# Antibody swaps at a loop-and-strand surface of toxin CcdB

The antibody Fv described here covered a patch of toxin CcdB from Hyphomicrobiaceae, made up of a loop bearing tyrosine, proline and aspartate side chains, together with neighbouring strands and loops. All structures and binding effects below were predicted by computation, and none was measured in an experiment.

Target sequence: MAQFDVYATTYPDAPFVVQVQSDLLNILATRVVIPLKLATDKQPLDRLHPMLDIQGQTYVLHTAETATVMASVLKTPVASLAPTHRQTILDAVDFLLHGF

Starting antibody: VH: EVQLQESGPSLVKPSQTLSLTCSVTGDSASSQYLNWIRKFPGNKLEYMGYIKNVQQTYYNPSLKSRISITRDTSKNQYYLQLNSVTTEDTATYYCARINNDGAIDYWGQGTTLTVSS VL: DVLMTQTPLSLPVSLGDQASISCRSSQSLLSIFGYYALEWYLQKPGQSPKLLIYKASNRFSGVPDRFSGSGSGTDFTLKISRVEAEDLGVYYCFQSVERPYTFGAGTKLELK

Structure prediction before any mutation:
């Protein structure tokens, strides 16, 4: 379980989540996650909700729907976004928290 | 506009395998999250299972190992197989898309299957 | 499995009446993301089901404002403020908080 790992969920409106909590905090029972949802043709471009290419498909990071889950809910990761999207995700979280 | 169309036999005999096809047309092929739902005589609906783009499937435990859902991305088609059918599998079968809000926003027309000797 | 209990199973009305349909679940429908994973569908005779309400209270695009959804936890209600002939059919609630996803048994809205 590493920062920027992607997990499948059982929720139809959040087929995947990305775990964004620092690895330095892995002793905590909880993890901070952000839903990933398939992009639609009508999806507006948004600094808060960037588009991410994952395994040949375009997803939108729903940063405004950031949630905390128990670490035990997150099973085997299906991908990592650290190599390709780390800064984009951090920028979206930063924008959420600071508003500019 | 997204359109879903089921096709397959209207009659099968007990113990045979039901095979249905769902053809998806319209907008950019965003139906990578495809579901099968059936309606029994008496209007009861049952969620059967789904297939996601990353080859992840889910099957309702009530169908055990009888069900298989597969896809052909080049044809934008999805397939339902249900093995060892009985008269209790008589139903109208729908393929359906779930939108980004987790709701089923597009249903196929449905195809009615009768399982009878 | 999450059991979805709809009441009533049959609801005779006159046109212009208010109608209310209840859906109760055997466990909370609150998702880890803070919304209720509960939908309402209408199936008219000879047609496929159509989405009315998602996440308990949000009207789907094109659904008239005479339809409203409410509720929380395990107890949800669909209301129709003034029933029209086009509203007749079978109403289903649906949960997607836990697999297998399940439907209520349906409520038939019909003329007296």
């Amino acid at each position: 379980m590493a920062q920027f790992d992607v997990y499948a969920t059982t929720y139809p409106d959040a087929p995947f989540v990305v775990q964004v909590q620092s690895d330095l905090l892995n002793i905590l029972a909880t993890r901070v996650v952000i839903p990933l949802k398939l992009a639609t043709d009508k999806q507006p471009l948004d600094r808060l909700h960037p588009m991410l290419d994952i395994q040949g498909q375009t997803y939108v990071l729903h940063t405004a729907e950031t949630a905390t889950v128990m670490a035990s809910v997150l099973k085997t990761p299906v991908a990592s976004l650290a190599p390709t999207h780390r800064q984009t995700i951090l920028d979206a979280v930063d924008f959420l928290l600071h508003g500019f | 506009e997204v359109q879903l169309q089921e096709s397959g036999p209207s009659l099968v005999k007990p113990s045979q395998t039901l095979s249905l096809t769902c053809s998806v047309t319209g907008d950019s092929a965003s139906s990578q999250y495809l579901n099968w739902i059936r309606k029994f005589p008496g209007n009861k609906l049952e969620y059967m299972g789904y297939i996601k783009n990353v080859q992840q499937t889910y099957y309702n435990p009530s169908l055990k190992s009888r069900i298989s859902i597969t896809r052909d991305t080049s044809k934008n088609q999805y397939y339902l197989q249900l093995n060892s059918v009985t008269t209790e599998d008589t139903a109208t079968y729908y393929c359906a898309r779930i939108n980004n809000d987790g709701a089923i926003d597009y249903w196929g027309q449905g195809t009615t299957l009768t399982v009878s000797s | 499995d999450v059991l979805m209990t709809q009441t009533p199973l049959s609801l005779p009305v006159s046109l212009g009446d208010q109608a209310s349909i209840s859906c109760r679940s055997s466990q909370s429908l609150l998702s880890i993301f803070g919304y209720y994973a509960l939908e309402w569908y209408l199936q008219k005779p000879g047609q496929s089901p159509k989405l009315l309400i998602y996440k308990a209270s949000n009207r789907f695009s094109g659904v008239p404002d005479r339809f409203s959804g409410s509720g929380s936890g395990t107890d949800f209600t669909l209301k129709i403020s003034r029933v029209e002939a086009e509203d007749l059919g079978v109403y289903y609630c649906f949960q997607s908080v836990e697999r297998p996803y399940t439907f209520g048994a349906g409520t038939k809205l019909e003329l007296k």

Numbering is sequential along each chain. Antibody residues are marked heavy or light, and all others belong to the target. Each mutant was built on the working design, the best one so far, and compared with it.

## 1. Light Ser31→Asp

Light Ser31→Asp was predicted to weaken binding greatly. The serine, in CDR-L1, had rested against target Tyr11, and the mutant could not be placed reliably on the toxin. A charged group may have been costly to bury beside that aromatic ring. The starting antibody remained the working design.

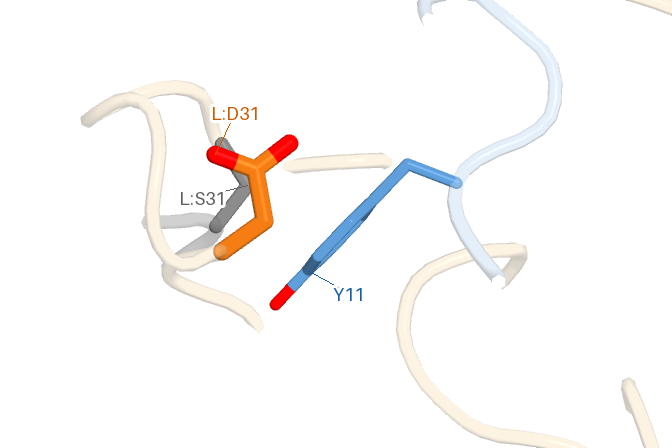
Light Ser31→Asp is overlaid on the earlier pose beside target Tyr11, with the old side chain gray, the new one orange and the target residue blue. These views use one predicted model apiece and draw its polar contacts as dashes; the discussion ignores those that don't recur across predictions.

## 2. Heavy Asp101→Lys

Heavy Asp101→Lys was predicted to be tolerated, without benefit. Either side chain at this CDR-H3 position only grazed target Asp13, which may explain why reversing the charge mattered so little. Heavy Asn100 lost its hydrogen bond to the target Leu38 backbone. The swap was not kept.

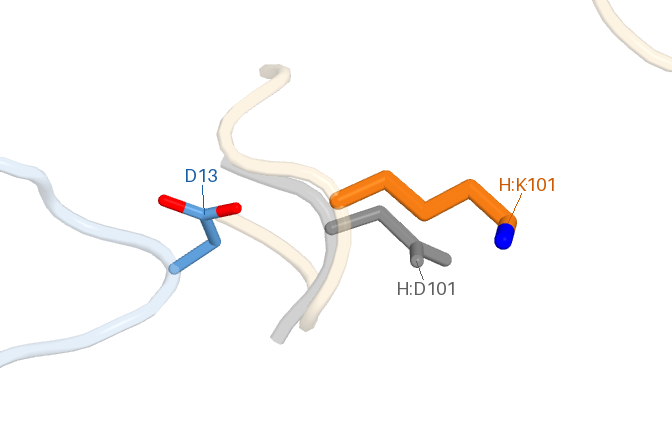
Heavy Asp101→Lys is shown with target Asp13.

## 3. Heavy Gly102→Thr

The predicted effect of heavy Gly102→Thr was negative. This CDR-H3 glycine had lain just within reach of target Pro12 and Asp13, and the mutant gave no dependable binding geometry. The position may have lacked room for a side chain, or needed glycine's backbone flexibility. Glycine stayed.

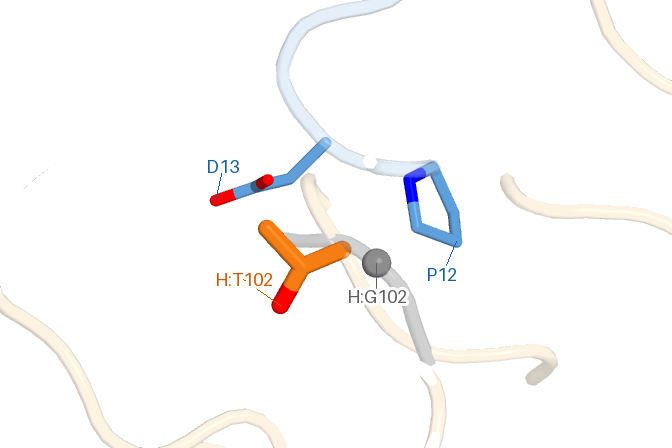
Heavy Gly102→Thr is superimposed on the earlier pose near target Pro12 and Asp13.

## 4. Heavy Tyr33→Met, heavy Asn100→Gly, light Arg99→Glu

Together, heavy Tyr33→Met, heavy Asn100→Gly and light Arg99→Glu were predicted to be neutral. The methionine in CDR-H1 still met target Pro12, and the glutamate in CDR-L3 still met Thr10. The glycine in CDR-H3 gave up hydrogen bonds to target Lys37 and Leu38.

New contacts may have compensated: heavy Gln32 reached target Leu38, heavy Lys52 reached Pro15, and the light Val97 backbone hydrogen-bonded to Thr10. None of the swaps was carried forward.

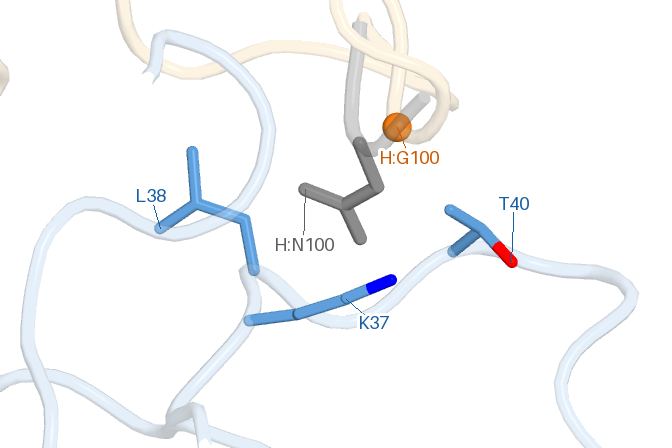
Heavy Asn100→Gly appears with target Lys37, Leu38 and Thr40.

## 5. Heavy Ser28→Asp, light Ser96→Thr

Pairing heavy Ser28→Asp with light Ser96→Thr left predicted binding about the same. The CDR-H1 swap lost a backbone hydrogen bond to target Asp41, while the threonine in CDR-L3 sat against Pro12 as the serine had. Heavy Tyr33 gained contact with target Pro15. The working design was unchanged.

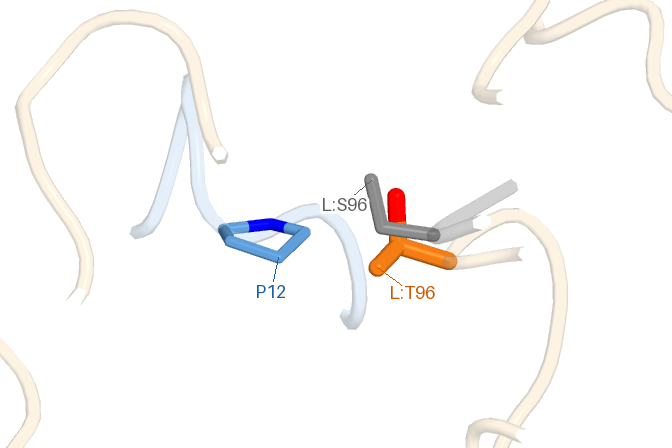
Light Ser96→Thr is drawn beside target Pro12.

## 6. Heavy Gly102→Leu, light Phe33→Asp, light Lys55→Asn

The combination of heavy Gly102→Leu, light Phe33→Asp and light Lys55→Asn was predicted to be severely damaging, and was dropped. Light Phe33 had nestled among target Tyr11, Ala14, Val17, Pro35 and Ala67, a hydrophobic patch ill suited to a carboxylate. Light Lys55, in CDR-L2, had formed a salt bridge with target Asp13, and the leucine replaced an already sensitive glycine. No reliable complex emerged, and any of the swaps could have contributed.

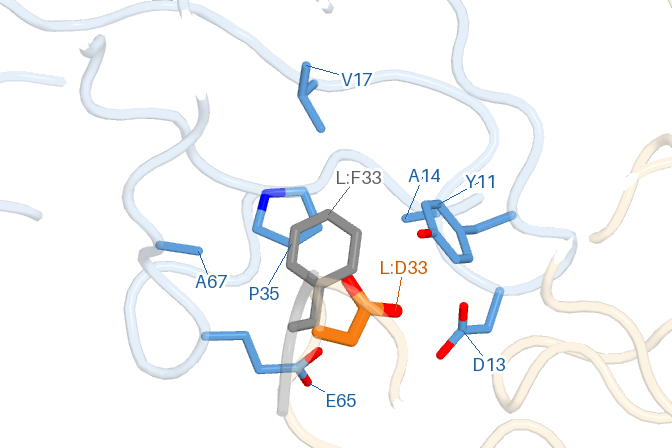
Light Phe33→Asp is overlaid on the earlier pose among target residues including Tyr11, Val17, Pro35 and Ala67.

## 7. Heavy Lys52→Leu

Heavy Lys52→Leu was predicted to strengthen binding, and it entered the working design. In CDR-H2, the lysine's hydrogen bond to the target Thr9 backbone gave way to nonpolar contact with Pro15. Heavy Gln56 also settled against target Phe16, although light Tyr35 lost its packing against Asp13. Leucine probably suited this greasy surface better because it could be buried without stripping water from a charge.

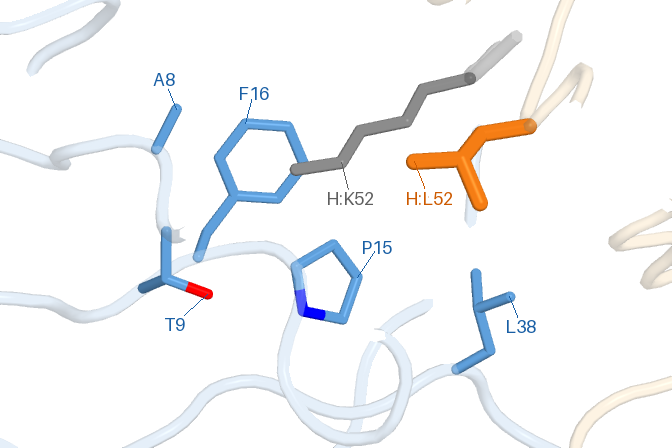
Heavy Lys52→Leu is shown with target Ala8, Thr9, Pro15, Phe16 and Leu38.

## 8. Heavy Asn99→Thr, light Tyr101→Arg

Heavy Asn99→Thr with light Tyr101→Arg had a negative predicted effect, so neither was kept. The arginine in CDR-L3 preserved the hydrogen bond to the target Thr10 backbone but lost the tyrosine's contact with Pro12. The CDR-H3 swap removed only a faint contact with target Asp13.

Elsewhere, heavy Asn100 shifted its packing from target Lys37 to Thr40, light Ser96 gained a backbone hydrogen bond to Thr10, and light Phe33 left Ala14. Aromatic rings stack well on proline, making the lost ring a plausible cause, though it was not tested alone.

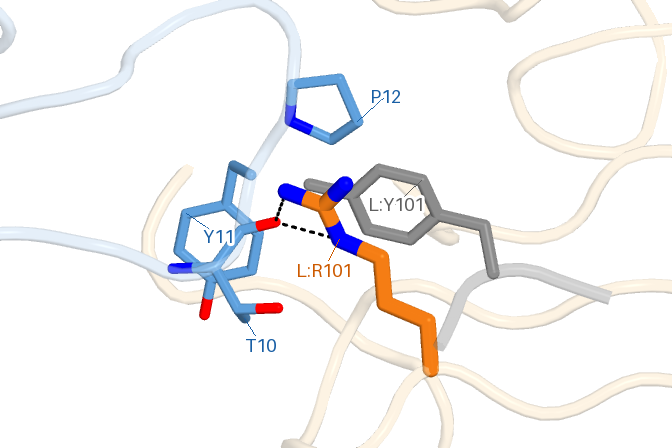
Light Tyr101→Arg appears beside target Thr10, Tyr11 and Pro12.

## 9. Heavy Gly102→Phe

On its own, heavy Gly102→Phe was predicted to be highly damaging. Where glycine had skirted target Pro12 and Asp13, the mutant had no trustworthy placement, and it was discarded. The penalty exceeded that of threonine, consistent with a cramped site where more bulk cost more.

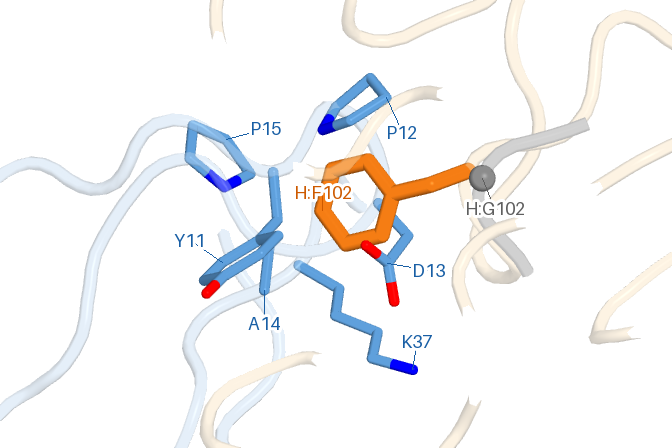
Heavy Gly102→Phe is superimposed on the earlier pose with target Tyr11 through Pro15 and Lys37.

## 10. Heavy Gln56→Phe

Predicted binding hardly moved with heavy Gln56→Phe. The new CDR-H2 ring kept the contact with target Phe16 and extended to Val78. The contacts did not explain why this extra hydrophobic coverage brought no gain, and the swap was not adopted.

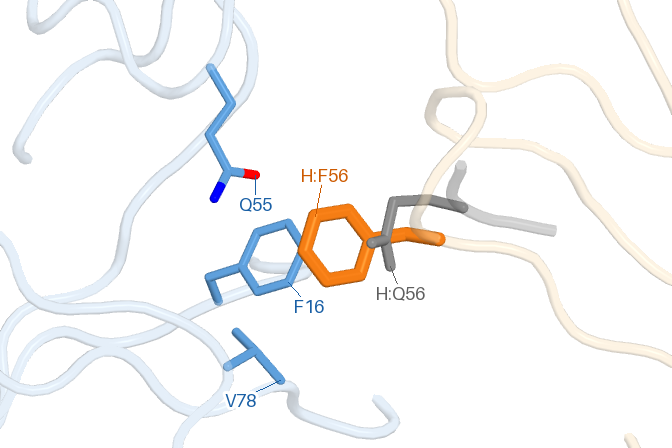
Heavy Gln56→Phe is drawn with target Phe16, Gln55 and Val78.

## 11. Heavy Asn100→Thr

The swap heavy Asn100→Thr was predicted to be tolerated but offered no advantage, and was left out. Its backbone still hydrogen-bonded to target Lys37, while the packing against Lys37 and the bond to the Leu38 backbone disappeared. Those interactions apparently contributed little overall.

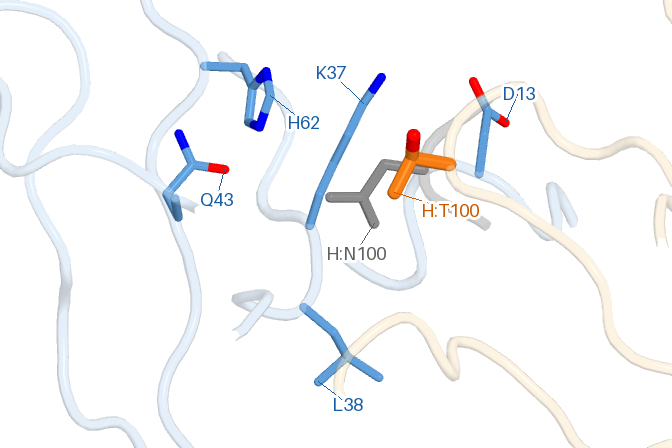
Heavy Asn100→Thr is shown among target Asp13, Lys37, Leu38, Gln43 and His62.

## 12. Heavy Gln56→Tyr, heavy Ile98→Phe, light Ser96→Thr

Heavy Gln56→Tyr, heavy Ile98→Phe and light Ser96→Thr were jointly predicted to be advantageous, and all joined the working design. The tyrosine kept the contact with target Phe16 and added a hydrogen bond to Gln55, which a phenylalanine side chain could not supply. Heavy Phe98 in CDR-H3 and light Thr96 both lay against target Pro12, like their predecessors.

Light Tyr35 regained its packing against target Asp13, while heavy Asn100 lost its packing against Lys37. The new hydrogen bond or the aromatic face beside Pro12 may have helped, but no single swap could be credited.

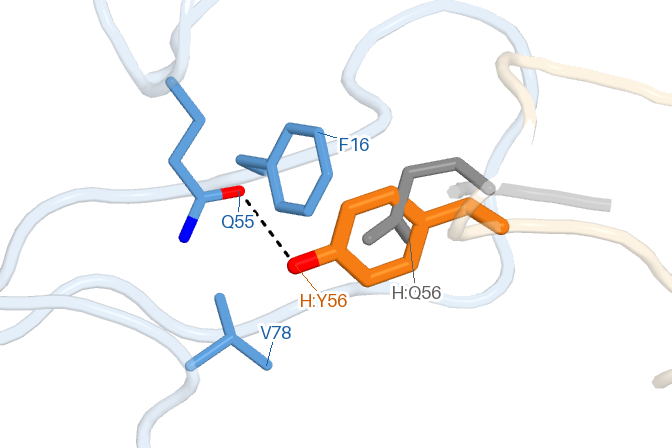
Heavy Gln56→Tyr appears with target Phe16, Gln55 and Val78.

## 13. Light Thr96→Pro

Light Thr96→Pro was predicted to weaken binding. Proline still touched target Pro12, but light Ile32 lost its backbone hydrogen bond to Tyr11, light Tyr35 its packing against Asp13, and heavy Leu52 its contact with Leu38. A restored salt bridge between light Lys55 and target Asp13 did not make up the difference. Proline's rigid backbone may have shifted the surrounding loops, and threonine was retained.

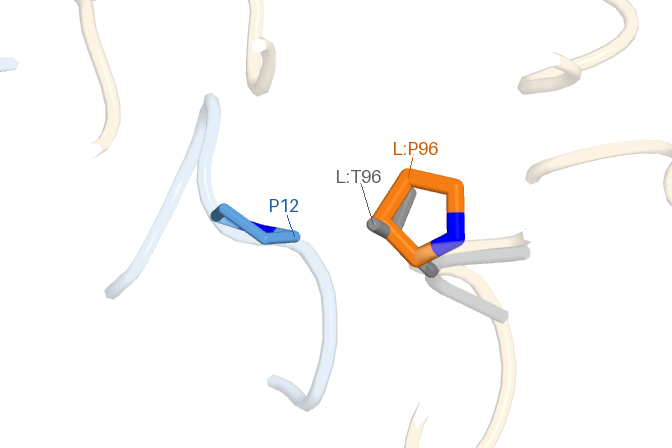
Light Thr96→Pro is shown next to target Pro12.

## 14. Light Phe33→Ser, light Tyr35→Trp

For light Phe33→Ser with light Tyr35→Trp, the predicted effect was strongly negative. No credible bound arrangement was found, and both were rejected. Serine was probably too small and polar to cover target Tyr11, Ala14, Val17 and Pro35, while the bulkier tryptophan lacked tyrosine's hydroxyl for bonding to Asp13. Their separate effects remained unknown.

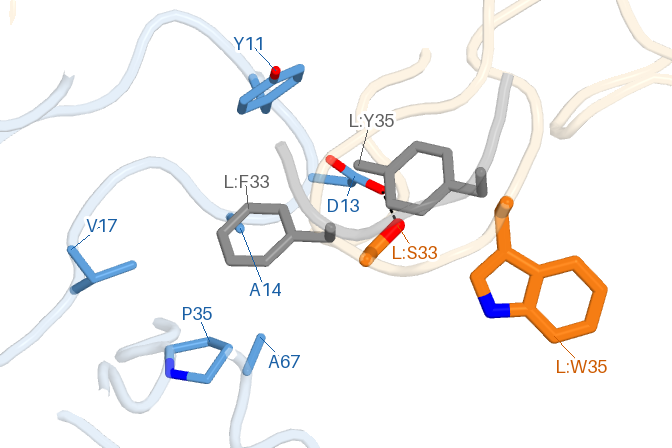
Light Phe33→Ser and light Tyr35→Trp are overlaid on the earlier pose with target Tyr11, Asp13, Ala14, Val17, Pro35 and Ala67.

## 15. Heavy Asn53→Asp, heavy Asn100→Asp

Heavy Asn53→Asp plus heavy Asn100→Asp had a neutral predicted effect and went no further. Both asparagines had made only glancing contacts. Heavy Asp53, in CDR-H2, now leaned on target Gln57, and heavy Asp100 hydrogen-bonded to Thr40 and, through its backbone, to Lys37. Heavy Ser28 lost its bond to target Asp41. That loss, or the cost of desolvating new charges, may have cancelled the gains.

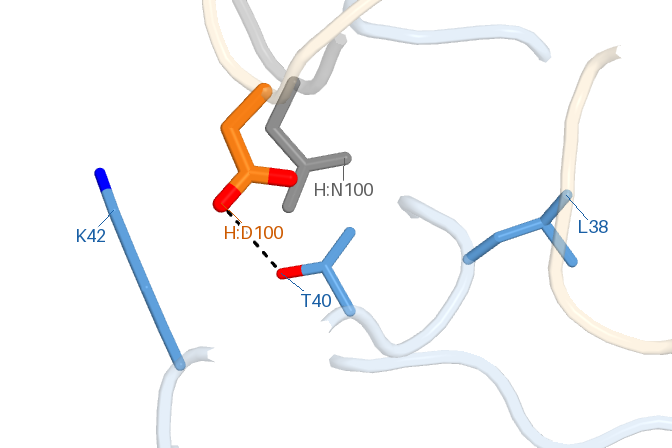
Heavy Asn100→Asp is drawn with target Leu38, Thr40 and Lys42.

## 16. Heavy Asn100→Thr

In the updated working design, heavy Asn100→Thr was again predicted to be tolerated without improvement. Both residues merely brushed target Asp13, Lys37, Leu38 and Thr40, and heavy Ser28 lost its hydrogen bond to Asp41 at no evident cost. Asparagine stayed.

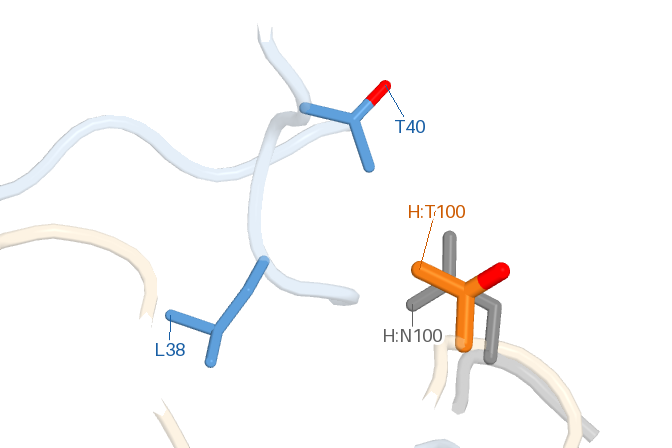
Heavy Asn100→Thr appears beside target Leu38 and Thr40.

## 17. Heavy Gln32→Asn, light Ala37→Gln

The predicted effect of heavy Gln32→Asn with light Ala37→Gln was positive, and both were kept. The shorter CDR-H1 side chain largely withdrew from target Gln57. In CDR-L1, where alanine had made no lasting contact, glutamine reached target Tyr11 and hydrogen-bonded to Asp13.

Light Lys55 also recovered its salt bridge with target Asp13. Meanwhile, heavy Ser28 lost its bond to Asp41, heavy Tyr33 left Pro15, and light Phe33 left Ala14. Better polar pairing around Asp13 was a likely explanation, although neither swap was tried alone.

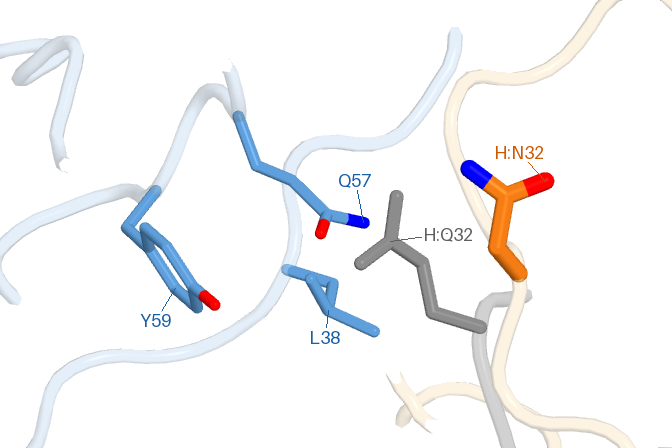
Heavy Gln32→Asn is shown with target Leu38, Gln57 and Tyr59.

## The resulting design

Mutant 17 was the best overall, with a confidently modelled interface and far better predicted binding than the start. It carried heavy Gln32→Asn, Lys52→Leu, Gln56→Tyr and Ile98→Phe, together with light Ala37→Gln and Ser96→Thr.

Final antibody: VH: EVQLQESGPSLVKPSQTLSLTCSVTGDSASSNYLNWIRKFPGNKLEYMGYILNVQYTYYNPSLKSRISITRDTSKNQYYLQLNSVTTEDTATYYCARFNNDGAIDYWGQGTTLTVSS VL: DVLMTQTPLSLPVSLGDQASISCRSSQSLLSIFGYYQLEWYLQKPGQSPKLLIYKASNRFSGVPDRFSGSGSGTDFTLKISRVEAEDLGVYYCFQTVERPYTFGAGTKLELK

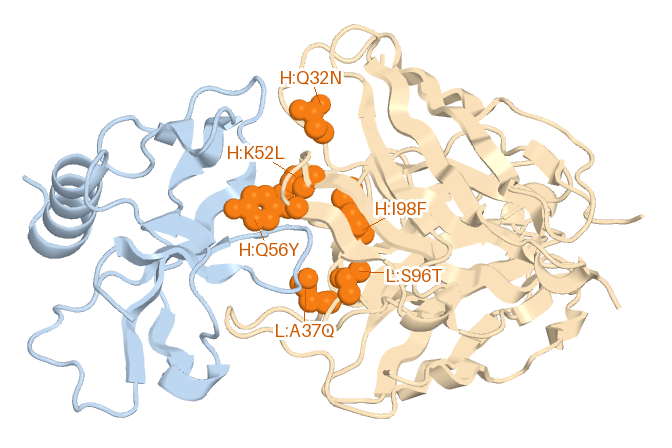
The whole final complex is shown with the target pale blue, the antibody pale orange and side chains that differ from the start as orange spheres.

## What this surface wants from a binder

The predictions favored a close fit around the target loop from Thr10 to Asp13. Its Pro12 was surrounded by aromatic rings from heavy Tyr33, heavy Phe98 and light Tyr101, plus the small light Thr96. Its Asp13 was paired with a hydrogen-bond donor, light Gln37, and a positive charge, light Lys55.

Beside that loop, the models favored hydrophobic cover: light Ile32 and Phe33 over target Tyr11 and the adjoining strands, and heavy Leu52 over Pro15, Phe16 and Leu38. Heavy Tyr56 offered a ring to target Phe16 and Val78 and a hydroxyl to Gln55. Of the retained swaps, only heavy Lys52→Leu showed its predicted benefit in isolation.

The predictions argued against enlarging heavy Gly102 or putting proline at light position 96. Mutants that removed the ring of light Phe33 or light Tyr101 also fared poorly, though always alongside other swaps. Heavy Asn100 and Asp101 accepted changes without predicted gain, and extra contacts alone did not guarantee a better design.